Designing a minibinder against Sphingomonas pyridoxamine 5'-phosphate oxidase

A phenylalanine sits in a loop of this target, pyridoxamine 5'-phosphate oxidase from Sphingomonas, followed closely by a glutamate, a proline and an aspartate. This partly greasy, partly acidic loop joins nearby strands and helices to form the site for a 79-residue minibinder. All structures and binding effects described here come from a prediction model, not from laboratory tests.

Target sequence: MLQPAIEILNAHRTMAVSTLRPDGWPQTTIVGYANDGWNVYFLILRNSQKFANIRHDDRISFAVASEAVELNTHKAVYVGAHAVEMTGEEERERGWRLLVDRHPNLVGFERPDPNVTALMRARCEHVSVLDYSIALGHTEALTVQADGTVTAIKPSEGEKWRPTPA

Starting binder sequence: GRAQYIPALAEAMASLNSDSPMGKRANKYKKQILKEGFEDGEELSDAQREVLESFDSLPEEDQERVSSLAAFIMGMDQQ

The two are predicted to dock like this:
Amino acid sequence: MLQPAIEILNAHRTMAVSTLRPDGWPQTTIVGYANDGWNVYFLILRNSQKFANIRHDDRISFAVASEAVELNTHKAVYVGAHAVEMTGEEERERGWRLLVDRHPNLVGFERPDPNVTALMRARCEHVSVLDYSIALGHTEALTVQADGTVTAIKPSEGEKWRPTPA
Amino acid sequence: GRAQYIPALAEAMASLNSDSPMGKRANKYKKQILKEGFEDGEELSDAQREVLESFDSLPEEDQERVSSLAAFIMGMDQQ
């Protein structure tokens, strides 16, 4: 039985990811990804601003959603995570295979050179699941631990709607 | 920008077939470009020109495949 956030992550191929510039301004870009449960994998250039941002401050935030034809079918996942570069050969190969499986246009290519690109992994830590099929604006907050344990953070009765901190 | 595009293109060409003469040239010029750097407004280096010329000489099918990987690496996923 799949967690709703995982169902949404499994069903998409791209995410809007925000990274922190050294001057404190966020930078948001669209990147292709693949996930294995709560672990998200993506490939970026070493000379990119987003790689430099992650080296400065490894906290990232990302959103996954599709455009809904009808508003009451809208679903989304908002995530806070720490991004790390995979440096071991086995984990790099696994991450690459996950990306190729999700992105058929990558089939037939050798894994890109680690001197030019960085294979990144981000474990979901703070998760907000949006599901308008339940009610307009319906959001559930989760905390995901390193061992995969999920803790639902339910508002107390009467708690106001508010942004989930990163 | 142009700083990411040409190295991404070279990487994609090398990744298509790294042992071919084209792949070996792509790797050579990729490494040279990374050492030299690239800034907006500069004239293209010989290595940068060689990557673009090598790309332009590829069959259209290979150009499409190479472009797809280069865009993916840059964060512009194609459908």

The binder meets the site mainly through helices 1 and 4. Each variant applies one or more swaps to the running best, initially the starting design, and is compared with it.

1. The first variant combines E11->Q and I73->N. In binder helix 1, E11 rests against target P112, D113 and V116 and hydrogen-bonds to the backbone of D113, close to that residue's negative charge. In helix 4, I73 contacts target L45 and T117. Bottom line on the pair: poorer predicted binding. No reliable bound structure emerges. A polar asparagine may suit L45 badly, but this variant alone cannot separate the swaps.

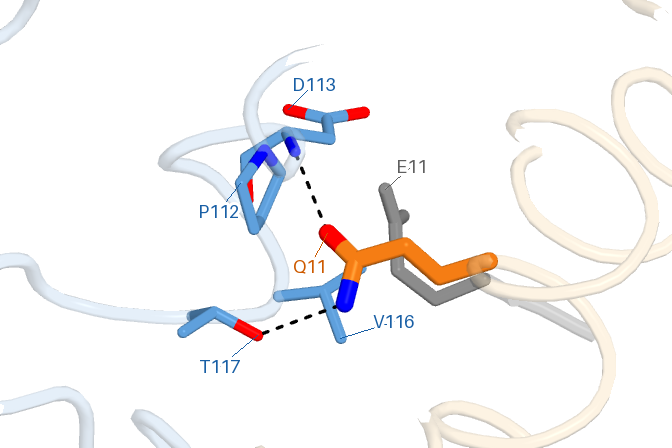
E11->Q beside target P112, D113, V116 and T117, with the old side chain gray, the new one orange and target residues blue. Only one of the repeated predictions is pictured each time, with dashes for its possible hydrogen bonds; the discussion ignores those that don't recur across predictions.

2. E11->F replaces the same glutamate, next to target P112, D113 and V116, with an aromatic ring. Our model estimates that this greatly diminishes binding. It cannot place the binder with confidence. Phenylalanine removes the charge, but it is probably too bulky here, and its side chain cannot hydrogen-bond to the target backbone.

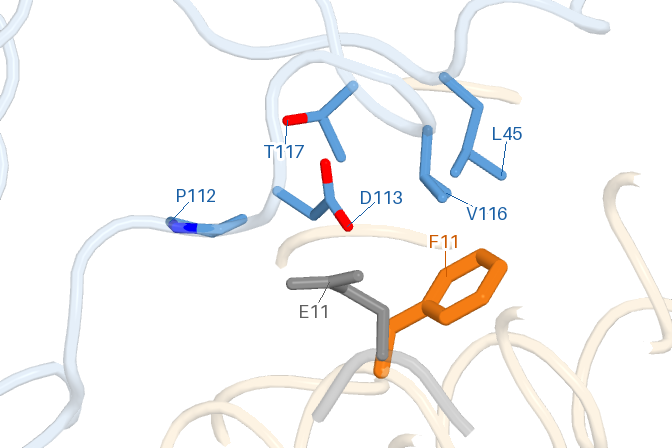
E11->F with target L45, P112, D113, V116 and T117.

3. E11->Q now comes alone, exchanging the acid near target D113 for an amide of similar size. Predicted binding to the target is improved, and this becomes the running best. Q11 keeps the glutamate's contacts and hydrogen bond, while binder S15 gains a hydrogen bond to the backbone of target E110. The likely benefit is relief of charge repulsion with little change in shape. This also points to I73->N as the liability in variant 1.

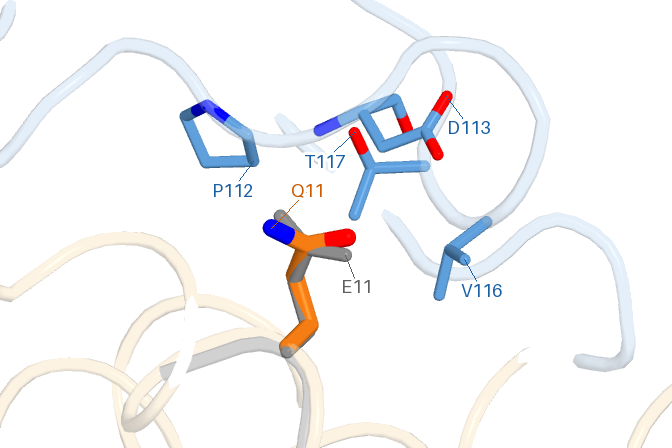
E11->Q with target P112, D113, V116 and T117.

4. Next come L16->P, F72->L and Q79->E. Binder L16 leans on target F109, F72 nestles among target G32, L43, H103 and L106, and the terminal Q79 grazes target R13. In this binder, the trio is predicted to reduce binding sharply. With no dependable structure, we have only chemistry to go on: proline can distort helix 1, and leucine would fill less space than the ring it replaces.

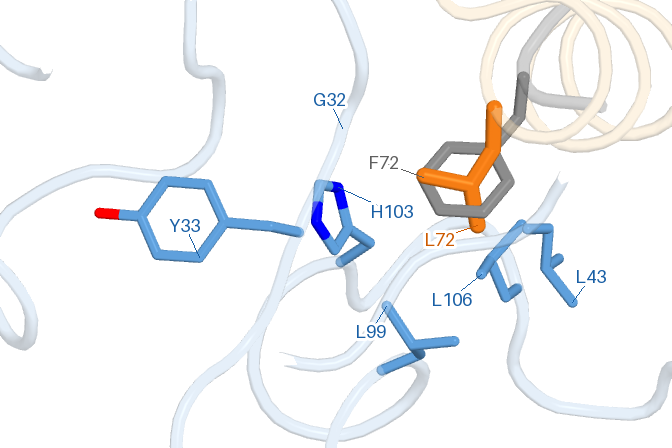
F72->L among target G32, Y33, L43, L99, H103 and L106.

5. This variant carries V66->F, F72->V and G75->L. Binder V66 brushes target F109, F72 occupies its pocket by target L43 and L106, and G75 lies lightly against target I30 and V31. Here the swaps lower predicted binding by a wide margin. The binder's placement becomes uncertain. Valine could leave a cavity, while either enlarged side chain could crowd the interface.

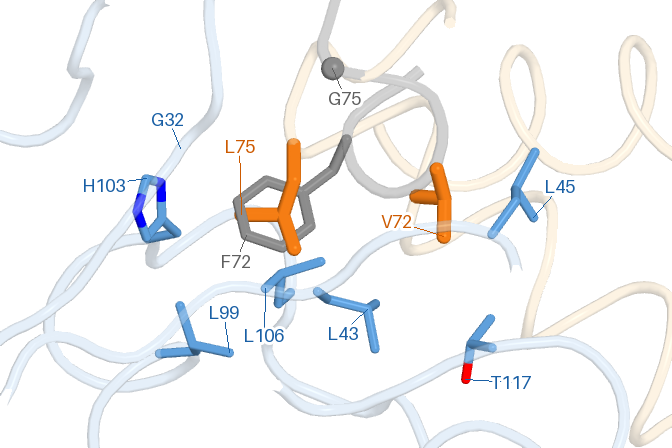
F72->V and G75->L with target G32, L43, L45, L99, H103, L106 and T117.

6. L16->P is now paired with R65->L and F72->Y. Binder L16 contacts target F109, R65 hydrogen-bonds to the backbone of target V107, and F72 sits in the pocket. Bottom line on these three: much poorer predicted binding. Again there is no trustworthy complex to inspect. Tyrosine's hydroxyl may fit poorly in a largely nonpolar pocket, though the proline or the loss of arginine could also be responsible.

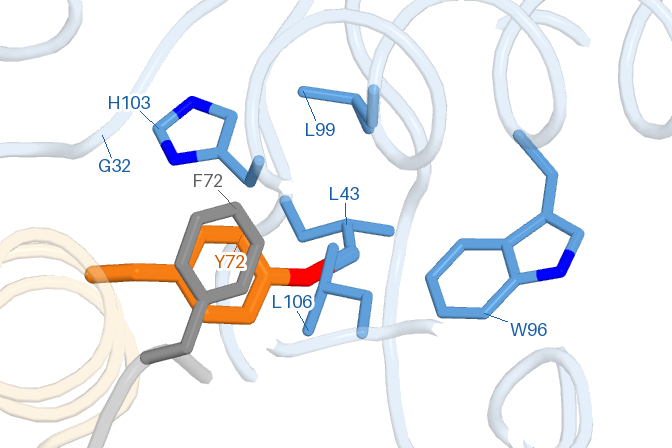
F72->Y among target G32, L43, W96, L99, H103 and L106.

7. S15->D changes a helix 1 serine that touches target F109 and hydrogen-bonds to the backbone of target E110, including through its own main chain. Our model estimates that binding is severely diminished. It finds no convincing docked arrangement. Aspartate would bring extra bulk and a negative charge to a close approach against an already acidic loop, which plausibly explains the loss.

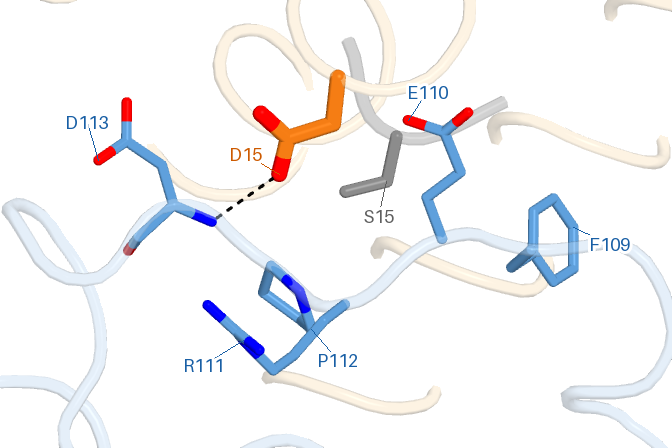
S15->D beside target F109, E110, R111, P112 and D113.

8. The swaps are P7->K, R65->K and F72->S. Binder P7 skims target N47 and V116, R65 bonds to the backbone of target V107, and F72 fills the pocket. Binding to the target under this combination is predicted to be badly impaired, and the bound geometry is unresolved. A small, polar serine would leave the pocket mostly empty. Every variant that replaces F72 fares very poorly, which suggests the ring matters, although none changes it alone.

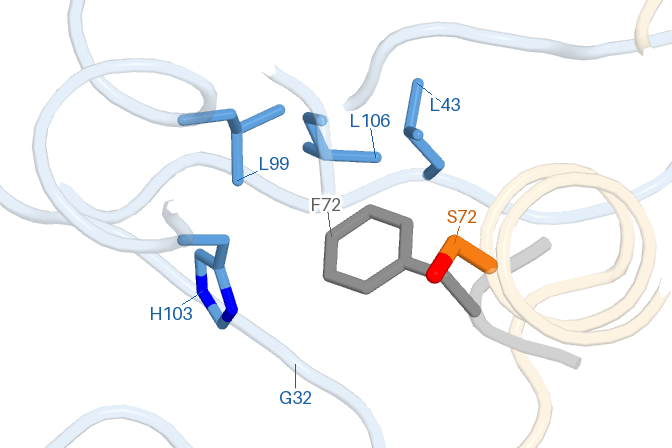
F72->S among target G32, L43, L99, H103 and L106.

9. K31->E and L69->M come together. K31, in binder helix 2, has no consistent target contact, while L69 in helix 4 rests on target F109. In this binder, the pair boosts predicted binding and joins Q11 in the running best. M69 reaches target W96 and P112 as well as F109, and E31 makes no lasting contact. Binder R65 also settles against F109, and binder A3 gains a backbone hydrogen bond to target N47. Methionine's longer, flexible chain is the likelier contributor, but neither swap is isolated.

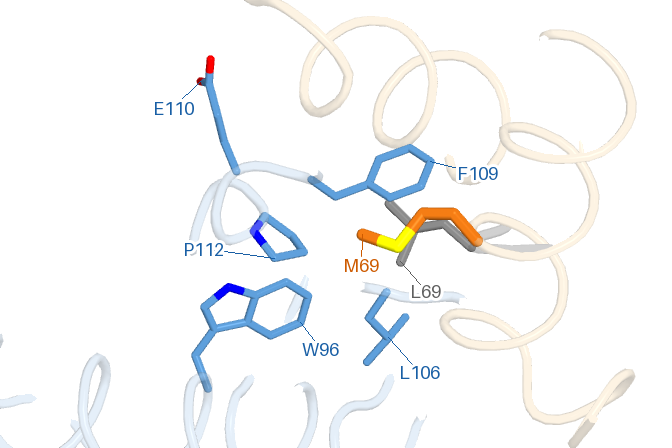
L69->M with target W96, L106, F109, E110 and P112.

10. V66->L lengthens a helix 4 side chain that only just reaches target F109. Here the swap keeps predicted binding about steady, and the running best stays. L66 does make fuller contact with F109. With binder L16, R65 and M69 already around that ring, another neighbor may add little.

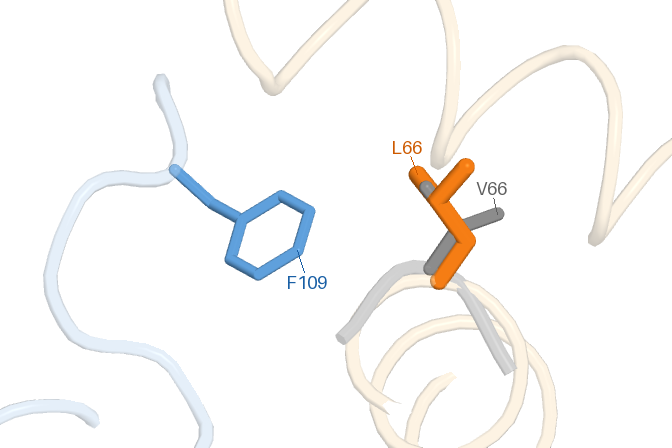
V66->L beside target F109.

11. A8->L enlarges a helix 1 alanine lying against target L45. Bottom line on A8->L: far poorer predicted binding. L8 still touches L45, but hydrogen bonds disappear from binder A3 to target N47 and from binder S15 and S18 to target E110. Losses so far apart suggest that the larger side chain nudges the whole helix out of position.

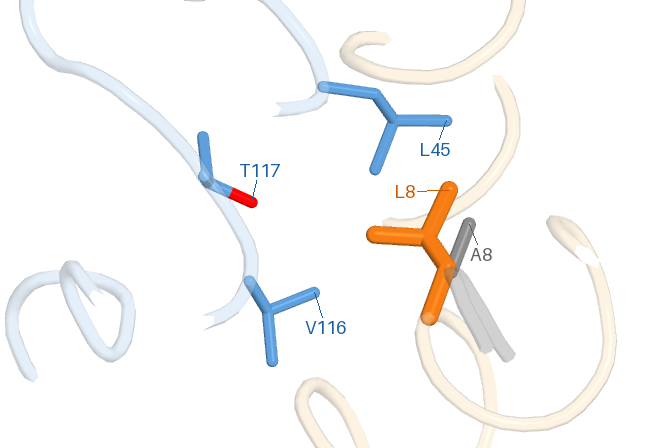
A8->L with target L45, V116 and T117.

12. This variant joins L34->E with R65->M. In binder helix 2, L34 contacts target V116, while R65 lies on target F109 and bonds to the backbone of target V107. Our model estimates that the pair greatly diminishes binding. E34 leaves V116 and merely grazes target N115, and M65 keeps F109 but loses the hydrogen bond. Binder Q4 also comes away from target L45. Trading a hydrophobic contact for an acid near an acidic loop may be costly, as may removing the positive charge at binder position 65.

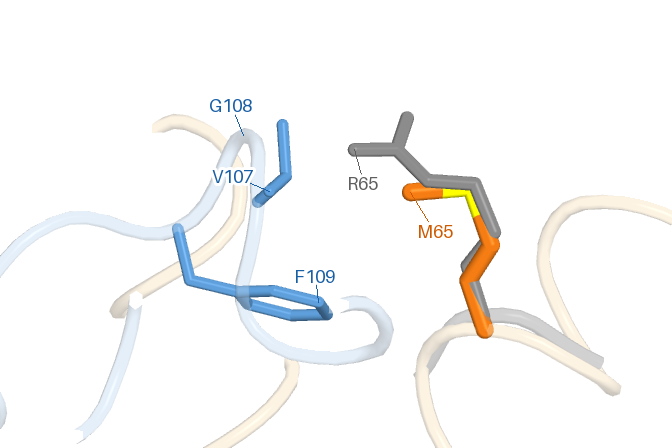
R65->M beside target V107, G108 and F109.

13. M76->I alters a binder loop residue with no regular target contact. Predicted binding to the target is essentially preserved, and the running best is unchanged. I76 makes only glancing contact with target I30, probably too peripheral to matter.

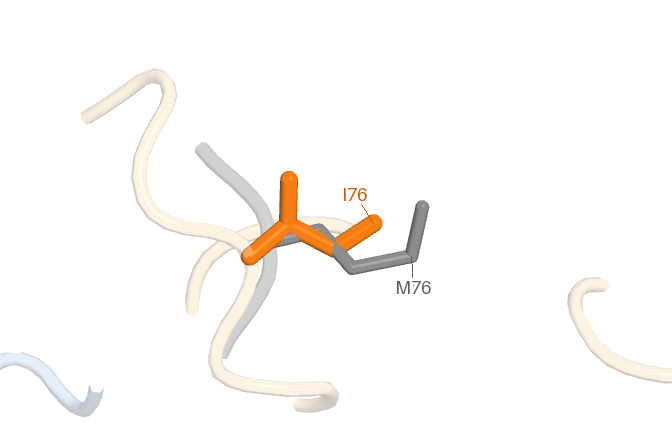
M76->I, with no target residue close enough to be drawn.

14. S15->Q revisits the serine, which now touches target F109 and E110 and bonds to the E110 backbone. In this binder, the swap is predicted to reduce binding heavily. Q15 retains those hydrogen bonds and reaches target P112. However, binder M69 shifts from P112 toward target L106, and binder Q11 loses its bond to target D113. The longer chain seems to displace its neighbors. Together with S15->D, this suggests that space here is tight, regardless of charge.

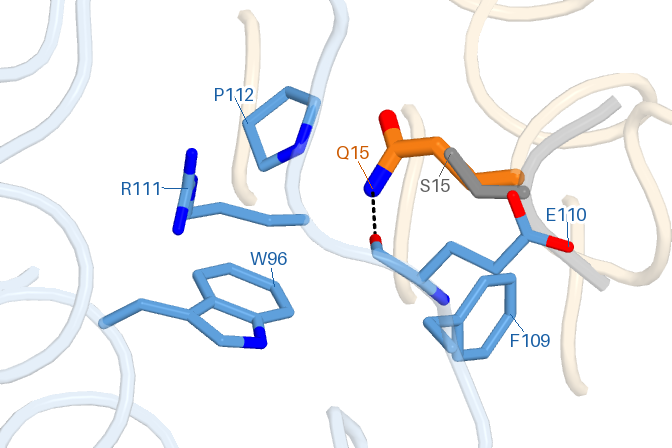
S15->Q with target W96, F109, E110, R111 and P112.

15. P7->I, R65->K and M76->I are combined. Binder P7 brushes target N47 and V116, R65 contacts target F109 and the V107 backbone, and M76 has no stable partner. Here the swaps raise predicted binding, and all three enter the running best. I7 sits against V116, K65 keeps F109 without the V107 hydrogen bond, and I76 has no persistent contact. Binder K30 gains contact with target D113. The hydrogen bonds from the backbones of binder A3 and S18 are lost, so they appear dispensable, as does the bond to V107. Isoleucine's fit against V116 is a plausible source of the gain, but it is not tested alone.

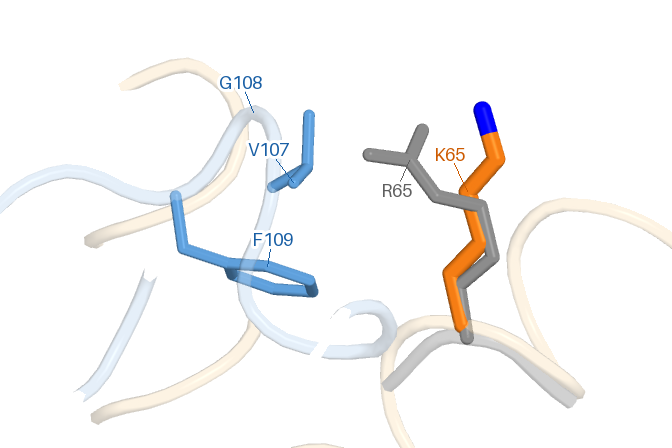
R65->K beside target V107, G108 and F109.

Variant 15 is the overall best, carrying P7->I, E11->Q, K31->E, R65->K, L69->M and M76->I. Its interface is confidently modelled, and it is predicted to bind far better than the start.

Final binder sequence: GRAQYIIALAQAMASLNSDSPMGKRANKYKEQILKEGFEDGEELSDAQREVLESFDSLPEEDQEKVSSMAAFIMGIDQQ

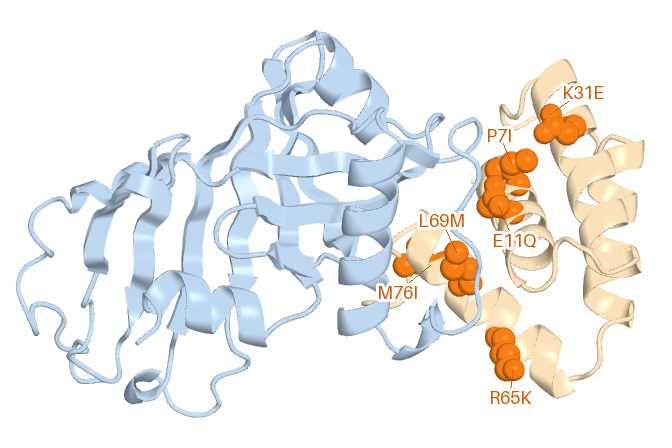
The whole final complex, with the target pale blue, the binder pale orange and side chains that differ from the start as orange spheres.

What does this target want from a binder? In helix 1, the predictions favor small side chains at position 8, against target L45, and position 15, against target F109 and E110. They also favor a neutral amide at 11 that can bond to the backbone of target D113. In helix 4, they support phenylalanine at 72 in the pocket by target L43 and L106, methionine at 69 reaching target W96, F109 and P112, and isoleucine at 73 against target L45, although these positions change only alongside others.

Around that core, the best design places hydrophobic binder residues 7 and 34 on target V116, L16 and K65 on target F109, and K30 in a salt bridge with target D113. The predictions disfavor acids at binder positions 11 and 15 and extra bulk at 8, 11 or 15. More tentatively, they argue against replacing F72, or putting proline at 16 or polar side chains at 34 or 73.